The starting design is an 84-residue minibinder that lays two helices, its second and third, across the strands and loops of a Rieske domain-containing protein from Gemmataceae.

Target: MNLAISPTRMVSVRVCRVDELPIGLGRAFEIGGQSVAIFRTRSERIFALANRCPHKGGPLADGMLAGESVVCPMHSFRFDPQDGACDQPGICAVTTYPVDVVADEVFVQMPQE

Starting design: RRERLREEIEEVLAKLSPEVRPTARRFLKAAKELLEDYGGDPEEDREILIQHFRRFAAKYRGNPEIRRRLERLFELFFRYQDAQ

The two are predicted to dock like this:
Amino acid sequence: MNLAISPTRMVSVRVCRVDELPIGLGRAFEIGGQSVAIFRTRSERIFALANRCPHKGGPLADGMLAGESVVCPMHSFRFDPQDGACDQPGICAVTTYPVDVVADEVFVQMPQE
Amino acid sequence: RRERLREEIEEVLAKLSPEVRPTARRFLKAAKELLEDYGGDPEEDREILIQHFRRFAAKYRGNPEIRRRLERLFELFFRYQDAQ
Repeated sequence: MNLAISPTRMVSVRVCRVDELPIGLGRAFEIGGQSVAIFRTRSERIFALANRCPHKGGPLADGMLAGESVVCPMHSFRFDPQDGACDQPGICAVTTYPVDVVADEVFVQMPQE
Repeated sequence: RRERLREEIEEVLAKLSPEVRPTARRFLKAAKELLEDYGGDPEEDREILIQHFRRFAAKYRGNPEIRRRLERLFELFFRYQDAQ
């Protein structure tokens, strides 16, 4: 649905320090009423996904990082952290959120609306 | 020897129900990729994988037979990865 509204305003929400994120694992956060999974890779990339697998609602924060994929713990479906795409046909993409790191603080960009 | 471990893994997979077996196969494929991933510390990667194995098996704690087979599967997986 589209109304002639202003572009969605993004709010930068401070979540944690980088060193509070375990390398190779995800961690769930409640941000603005949304459950968000945040991951820290061995190459020090940090990314954020909705913490609910679109297939059956599995908690993605409990998922495995394998290569460039987040693997849902319920059925082991794979999601690309860049665009949220699933490797299984017919499964919706998971929402992703932009992440910024400033002075070792992790910020997630959330839609204000 | 490595071949025998592979056969044992397939035997355990075959005993899993049709609903669980494909999920377990995808999990093992991901686990192998995690252990082969570039830049990884083998000790840290194993610790991470053990944590994921526990989480995977925990969703079947109401079904001891499935959980026991999954625990055996992951034991065999680590032995297979260590075999040379």

Four binder side chains, F27, A30, L34 and L49, gather around the target's M64. On helix 2, the binder's R26 reaches the target's H75, S76 and F77, and E33 pairs with the target's R78. Along helix 3, the binder's E44 and D45 form salt bridges with the target's R42, while H52, R55 and K59 meet target residues D62 to M64, P73 and M74. All structures and changes in binding here come from computation, not experiment. Each round edits the incumbent, the best design so far.

Round 1 tries F27->M/G40->N, and the modelled interface deteriorates sharply. The binder's F27 rests against the target's M64, whereas G40, in a loop, only grazes the target's R42. The variant has no reliable docked position. Replacing a rigid ring with a flexible chain may loosen the contact with M64, though the loop edit could also contribute.

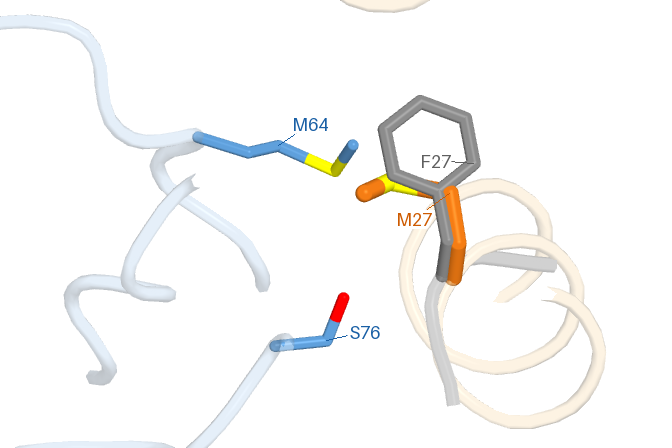
F27->M laid onto the earlier pose near target M64 and S76, with the old side chain gray, the new one orange and target residues blue. In every panel, a dashed line is a polar contact in that particular model; only those that persist from model to model count as bonds in the text.

In round 2, D41->R/Q51->T is predicted to boost binding. The binder's D41 and Q51 only brush the target, at R42 and L25 respectively. Afterwards T51 has no lasting contact, and R41 puts a positive charge near the target's positive R42, so the contacts do not explain the gain. Both edits enter the incumbent.

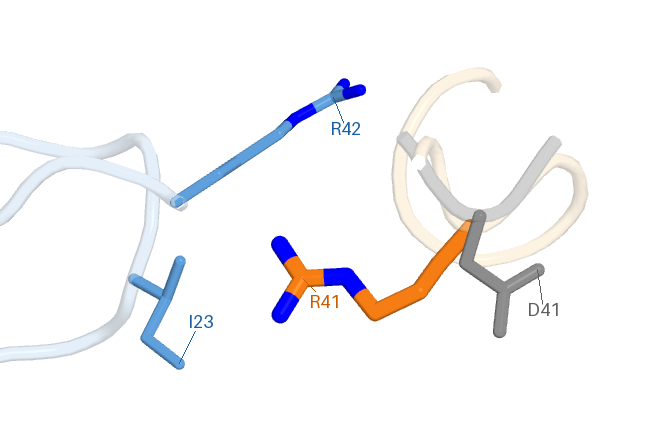
D41->R beside the target's I23 and R42.

Round 3 makes the single edit H52->F, which is expected to reduce affinity greatly. The binder's histidine lies against the target's L25, G63 and M64; with phenylalanine, no dependable binding mode emerges. Both rings are flat, but only histidine has nitrogens that can hydrogen-bond, which may matter so close to the target's backbone.

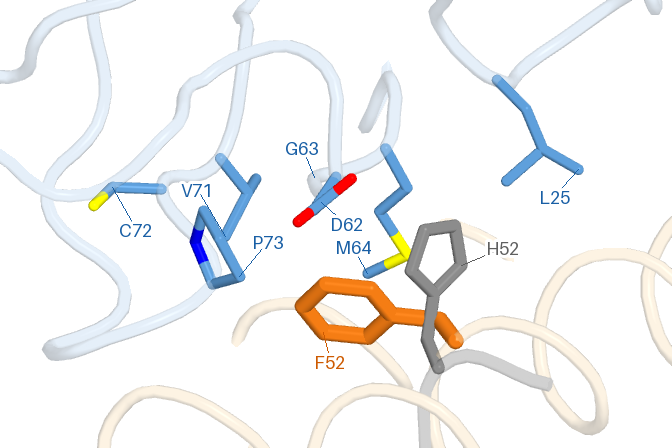
H52->F among the target's L25, D62, G63 and M64.

R26->L, in round 4, is predicted to diminish binding severely. The binder's arginine hydrogen-bonds to the backbone of the target's H75 and lies along S76 and F77. Leucine is shorter and has no polar tip, a likely reason the variant cannot be placed with confidence.

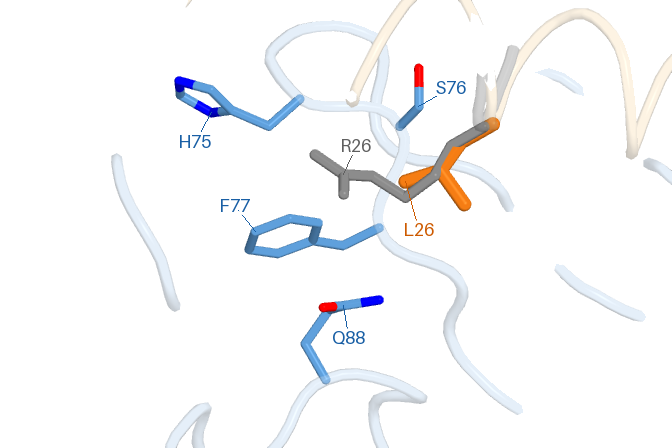
R26->L laid onto the earlier pose by the target's H75, S76 and F77.

With F27->A/H52->F in round 5, the modelled interface deteriorates. Both original binder residues touch the target's M64, and without them the docking is uncertain. Alanine gives up a whole ring's worth of surface, yet the setback is smaller than for H52->F alone, a difference the contacts cannot explain.

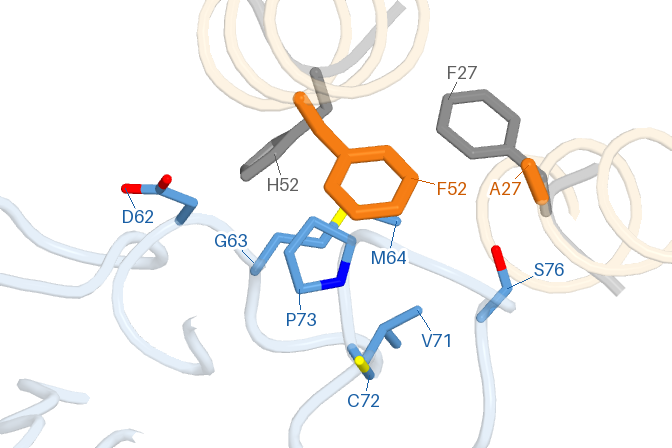
F27->A/H52->F near the target's G63, M64 and V71.

Round 6 brings F27->I/A30->L and a steep predicted drop in binding. These binder positions sit a helical turn apart, both against the target's M64, and the variant finds no convincing placement. Isoleucine may not reproduce the ring's fit, or leucine may crowd a space that suits alanine.

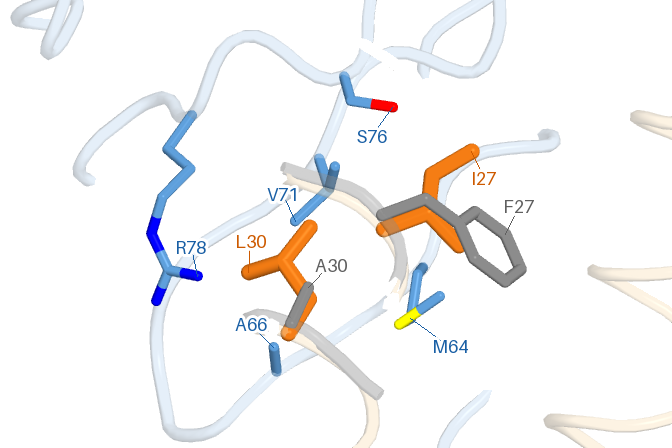
F27->I/A30->L laid onto the earlier pose near the target's M64, A66 and V71.

For round 7 the edits are R26->K/F27->G, and affinity is expected to fall substantially. Again the docking is unresolved. Lysine keeps the charge but lacks the broad, flat tip of the arginine that bonds to the target's H75 backbone. Glycine removes the side chain facing the target's M64 and tends to weaken helices.

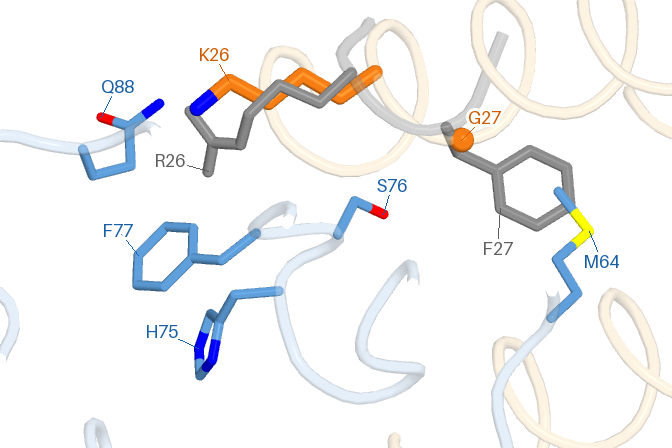
R26->K/F27->G with the target's M64, H75, S76 and F77.

Round 8 tests R26->K/F27->Q, which is predicted to diminish binding greatly. Glutamine suits a helix better than glycine, but offers a polar amide to the target's greasy M64, and no trustworthy pose results. Because lysine appears in both this round and the previous one, its effect cannot be separated from the loss of the binder's F27.

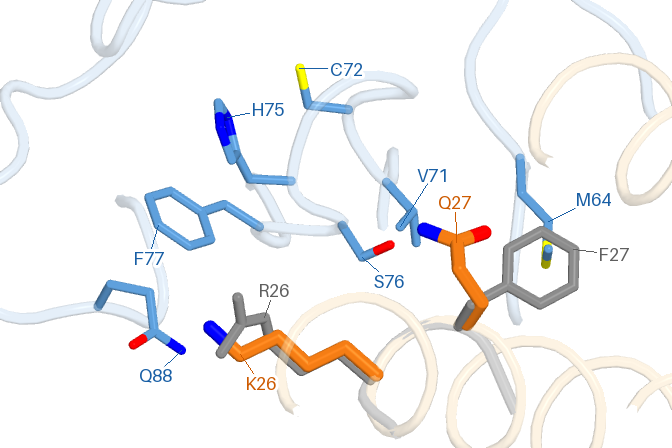
R26->K/F27->Q laid onto the earlier pose near the target's M64, H75 and F77.

In round 9, L34->F/D37->E is expected to reduce affinity. The binder's L34 sits against the target's M64 and makes a backbone hydrogen bond to R42; F34 merely skims M64 and L65. The binder's D37 has a salt bridge with the target's R42, which the longer E37 trades for a hydrogen bond to the target's G67 backbone. The binder's H52 also loses touch with the target's G63. Extra bulk may be holding the helix away.

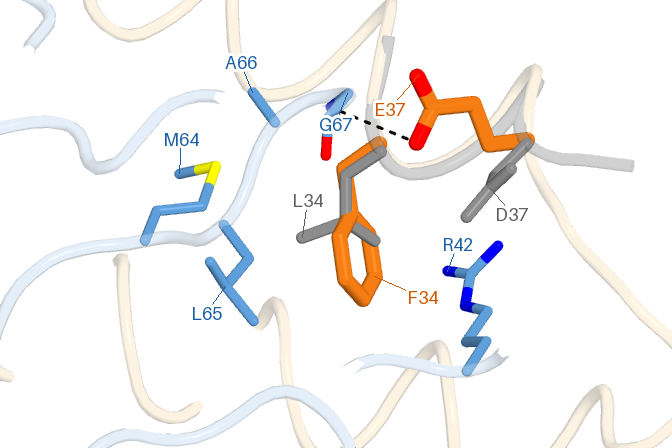
L34->F/D37->E beside the target's R42, M64, L65 and G67.

The modelled interface improves in round 10 with D45->N/K59->M. The binder's K59 hydrogen-bonds to the backbone of the target's P73 and M74, while M59 makes nonpolar contact with the same pair, plausibly a good match for two hydrophobic residues. N45 gives up the salt bridge to the target's R42, and the binder's L49 eases off the target's M64. Neither edit can be credited alone, and both are carried forward.

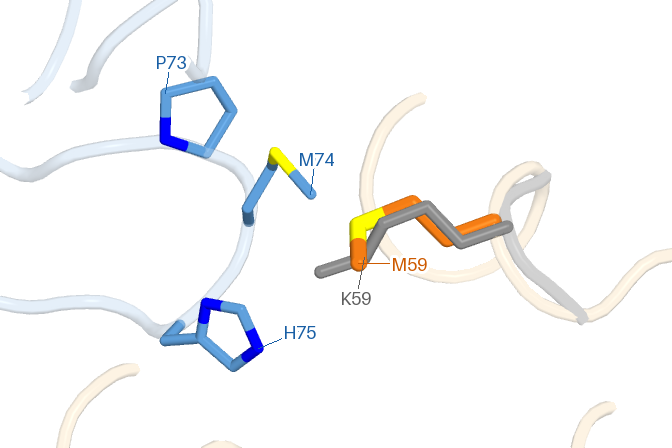
K59->M at the target's P73, M74 and H75.

Round 11, A30->I/E33->W, is predicted to diminish binding markedly. The binder's small A30 fits against the target's M64 and V71, and E33 forms a salt bridge with the target's R78. The edits add bulk at both sites and remove the charge pairing, either of which could explain why the variant has no well-defined pose.

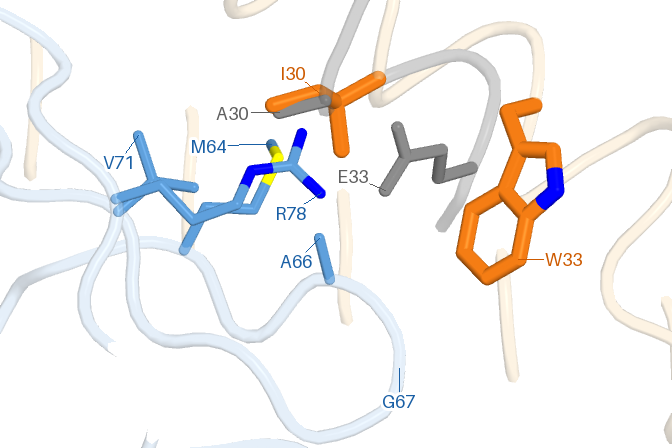
A30->I/E33->W near the target's M64, V71 and R78.

D37->Y/L49->F follows in round 12 and is expected to reduce affinity. The binder's D37 has a salt bridge with the target's R42, and L49 lightly touches the target's M64. Neither new ring holds a contact with the target, so the larger side chains appear to surrender interactions without adding any.

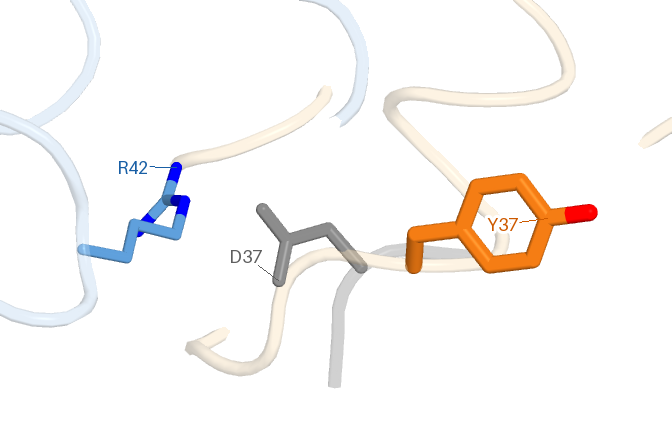
D37->Y next to the target's R42.

Round 13 introduces I48->L/R55->W, which is predicted to boost binding. At binder position 48, contact moves from the target's G24 and L25 to L25 and M64. The binder's R55 engages only the target's D62, whereas W55 hydrogen-bonds to D62 and also spreads over the target's P59, P73 and M74. Tryptophan suits such a site, combining a broad nonpolar face with a hydrogen-bond donor.

The binder also shifts, bringing its Y38 onto the target's I23 and G24 and losing the backbone hydrogen bond from its T23 to the target's S76. The gain may come from either edit or the new seating, and both edits join the incumbent.

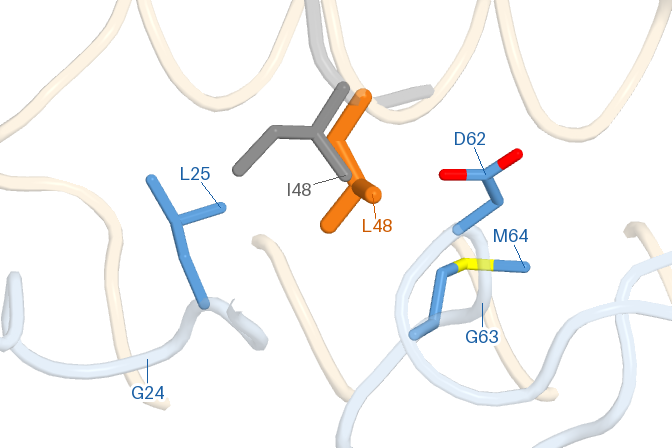
I48->L, with the old binder laid onto the new pose, near the target's G24, L25 and M64.

Under E33->Q/L49->W, in round 14, the modelled interface deteriorates badly. The binder's Q33 still touches the target's A66, but its link to R78 becomes a hydrogen bond instead of a salt bridge. W49 fails to keep leucine's contact with the target's M64, and the binder's L48 loses that residue too. Weaker charge pairing and a poorly fitting ring may both contribute.

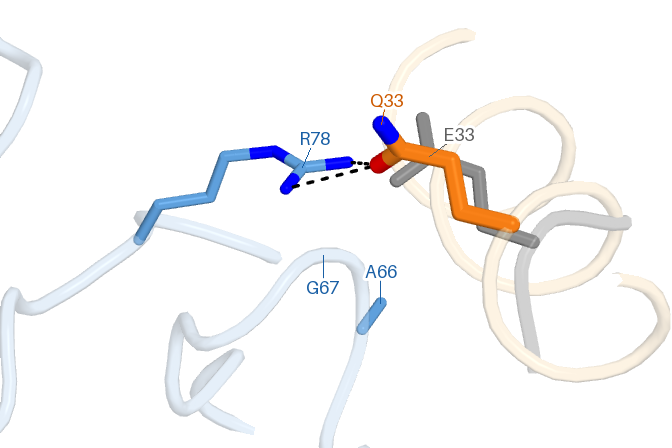
E33->Q with the target's A66, G67 and R78.

Round 15 tries H52->W alone, and the expected loss of affinity is large. In the incumbent, the binder's H52 nestles among the target's M64, V71 and P73 and hydrogen-bonds to S76. The tryptophan variant does not dock reliably. Its double ring can donate a hydrogen bond, but is probably the wrong size and shape for this space.

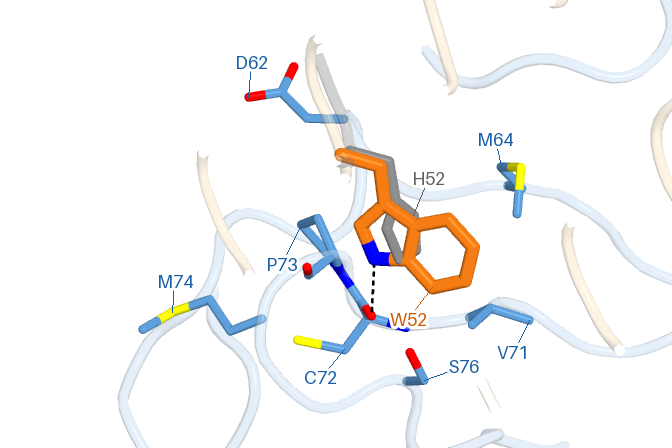
H52->W among the target's M64, V71, P73 and S76.

In round 16, D37->E/L49->R is predicted to diminish binding. The binder's E37 keeps hydrogen bonds to the target's R42 and G67 but loses aspartate's salt bridge with R42, suggesting that length matters as well as charge. R49, a charged replacement for a leucine that meets the target's M64, finds no stable partner on the target.

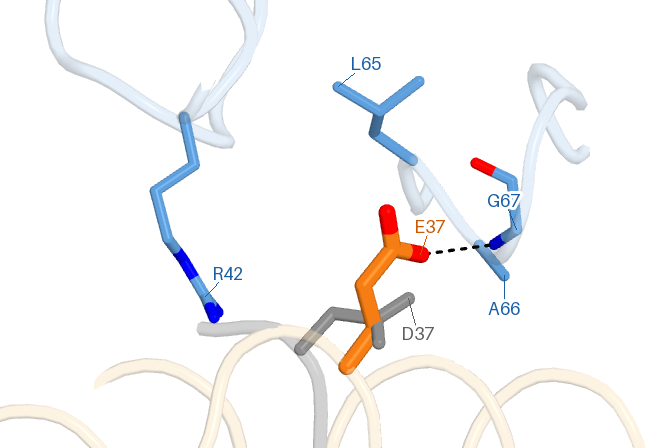
D37->E near the target's R42, L65, A66 and G67.

Round 17 makes one edit, L34->V, and is expected to enhance affinity greatly. The binder's valine keeps leucine's contact with the target's M64 and adds A66. On the neighboring helix, the binder's H52 gains contact with the target's G63 and hydrogen bonds to the backbone of D62 and M64. A few contacts lapse, including that of the binder's A30 with M64. A shorter side chain seems to let the helices settle more snugly, consistent with the poor contact made by phenylalanine here. V34 goes into the incumbent.

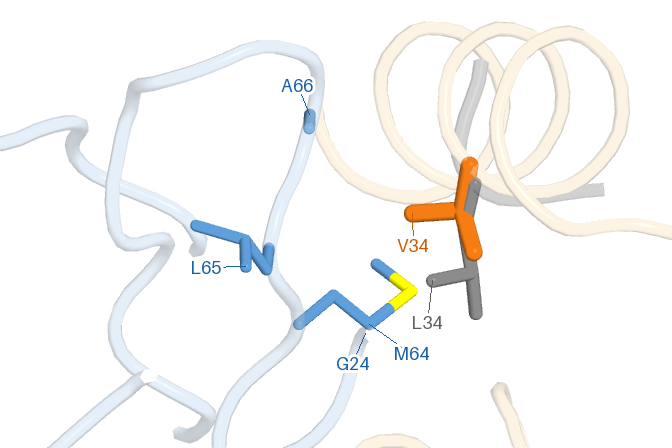
L34->V against the target's M64, L65 and A66.

With G39->L/H52->F, round 18 sees the modelled interface deteriorate heavily. The binder's L39 adds a contact with the target's S43 where glycine had none. F52 lies against the target's L25, D62, G63 and M64, but lacks histidine's hydrogen bonds to D62, M64 and S76 and its contacts with V71 and P73. Given round 3, this is the likelier cause.

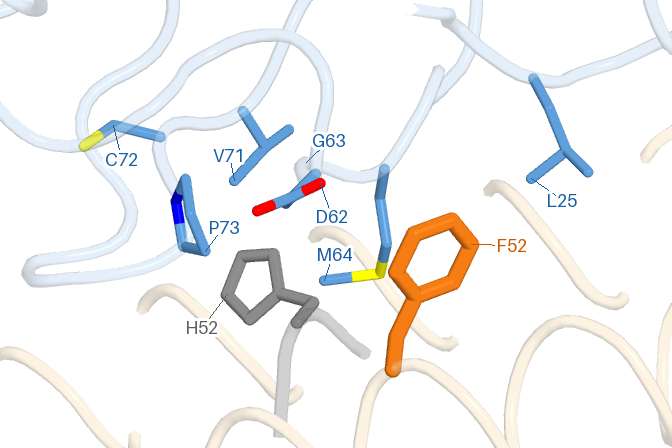
H52->F with the target's L25, D62, G63, M64, V71 and P73.

Round 19 combines H52->F/M59->H, which is predicted to diminish binding sharply. The binder's F52 again makes none of histidine's hydrogen bonds, lying instead by the target's L25 and G63 to L65. At binder position 59, contact moves from the target's M74 and H75 to its P59 and P73. The whole binder shifts, perhaps because it has lost its anchor at position 52.

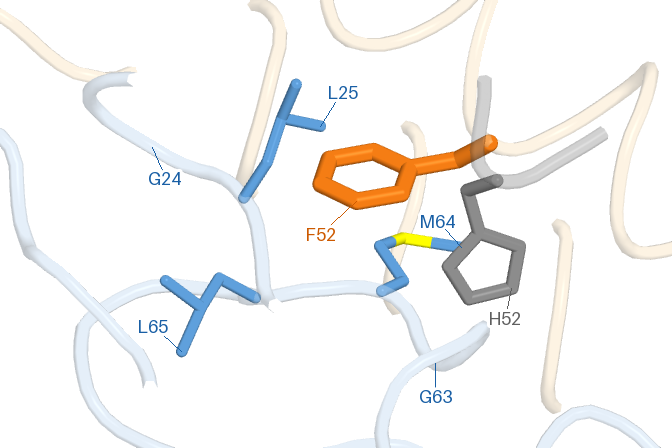
H52->F, with the old binder laid onto the new pose, near the target's L25, G63, M64 and L65.

The best design overall is the incumbent from round 17, carrying L34->V/D41->R/D45->N/I48->L/Q51->T/R55->W/K59->M. It has a confidently modelled interface and is predicted to bind far better than the start.

Final design: RRERLREEIEEVLAKLSPEVRPTARRFLKAAKEVLEDYGGRPEENRELLITHFRWFAAMYRGNPEIRRRLERLFELFFRYQDAQ

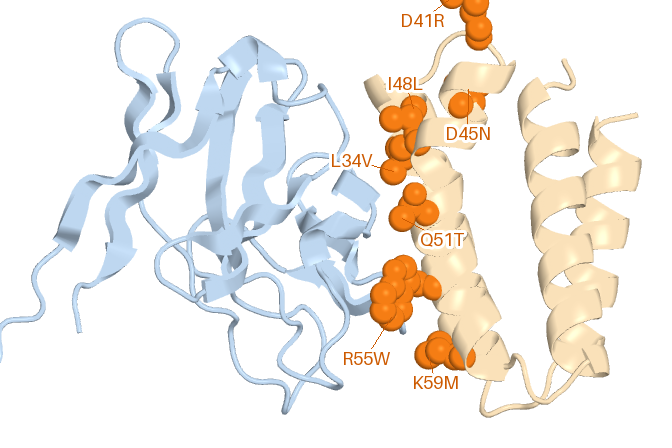
The final complex, with the target pale blue, the binder pale orange and side chains that differ from the start as orange spheres.

The predictions favor a close, nonpolar fit around the target's M64 and neighboring V71, supplied by the binder's F27, A30, A31, V34 and L49. Compact valine at position 34 is the one gain traced to a single edit. Every variant that replaces F27, enlarges A30 or puts a ring or charge at 49 fares worse, although each includes a second edit.

Beside that patch, the predictions favor precisely placed polar groups. Binder position 52 wants histidine, which hydrogen-bonds to the target's D62, M64 and S76; phenylalanine and tryptophan are to be avoided. Position 26 wants arginine, reaching the target's H75 backbone, rather than leucine. With support only from paired edits, the models also prefer E33 opposite the target's R78, the short D37 near its R42 and G67, and W55 and M59 across its P59, P73, M74 and H75. Broad side chains appear welcome over those loops, while around M64 the predictions favor fit over bulk.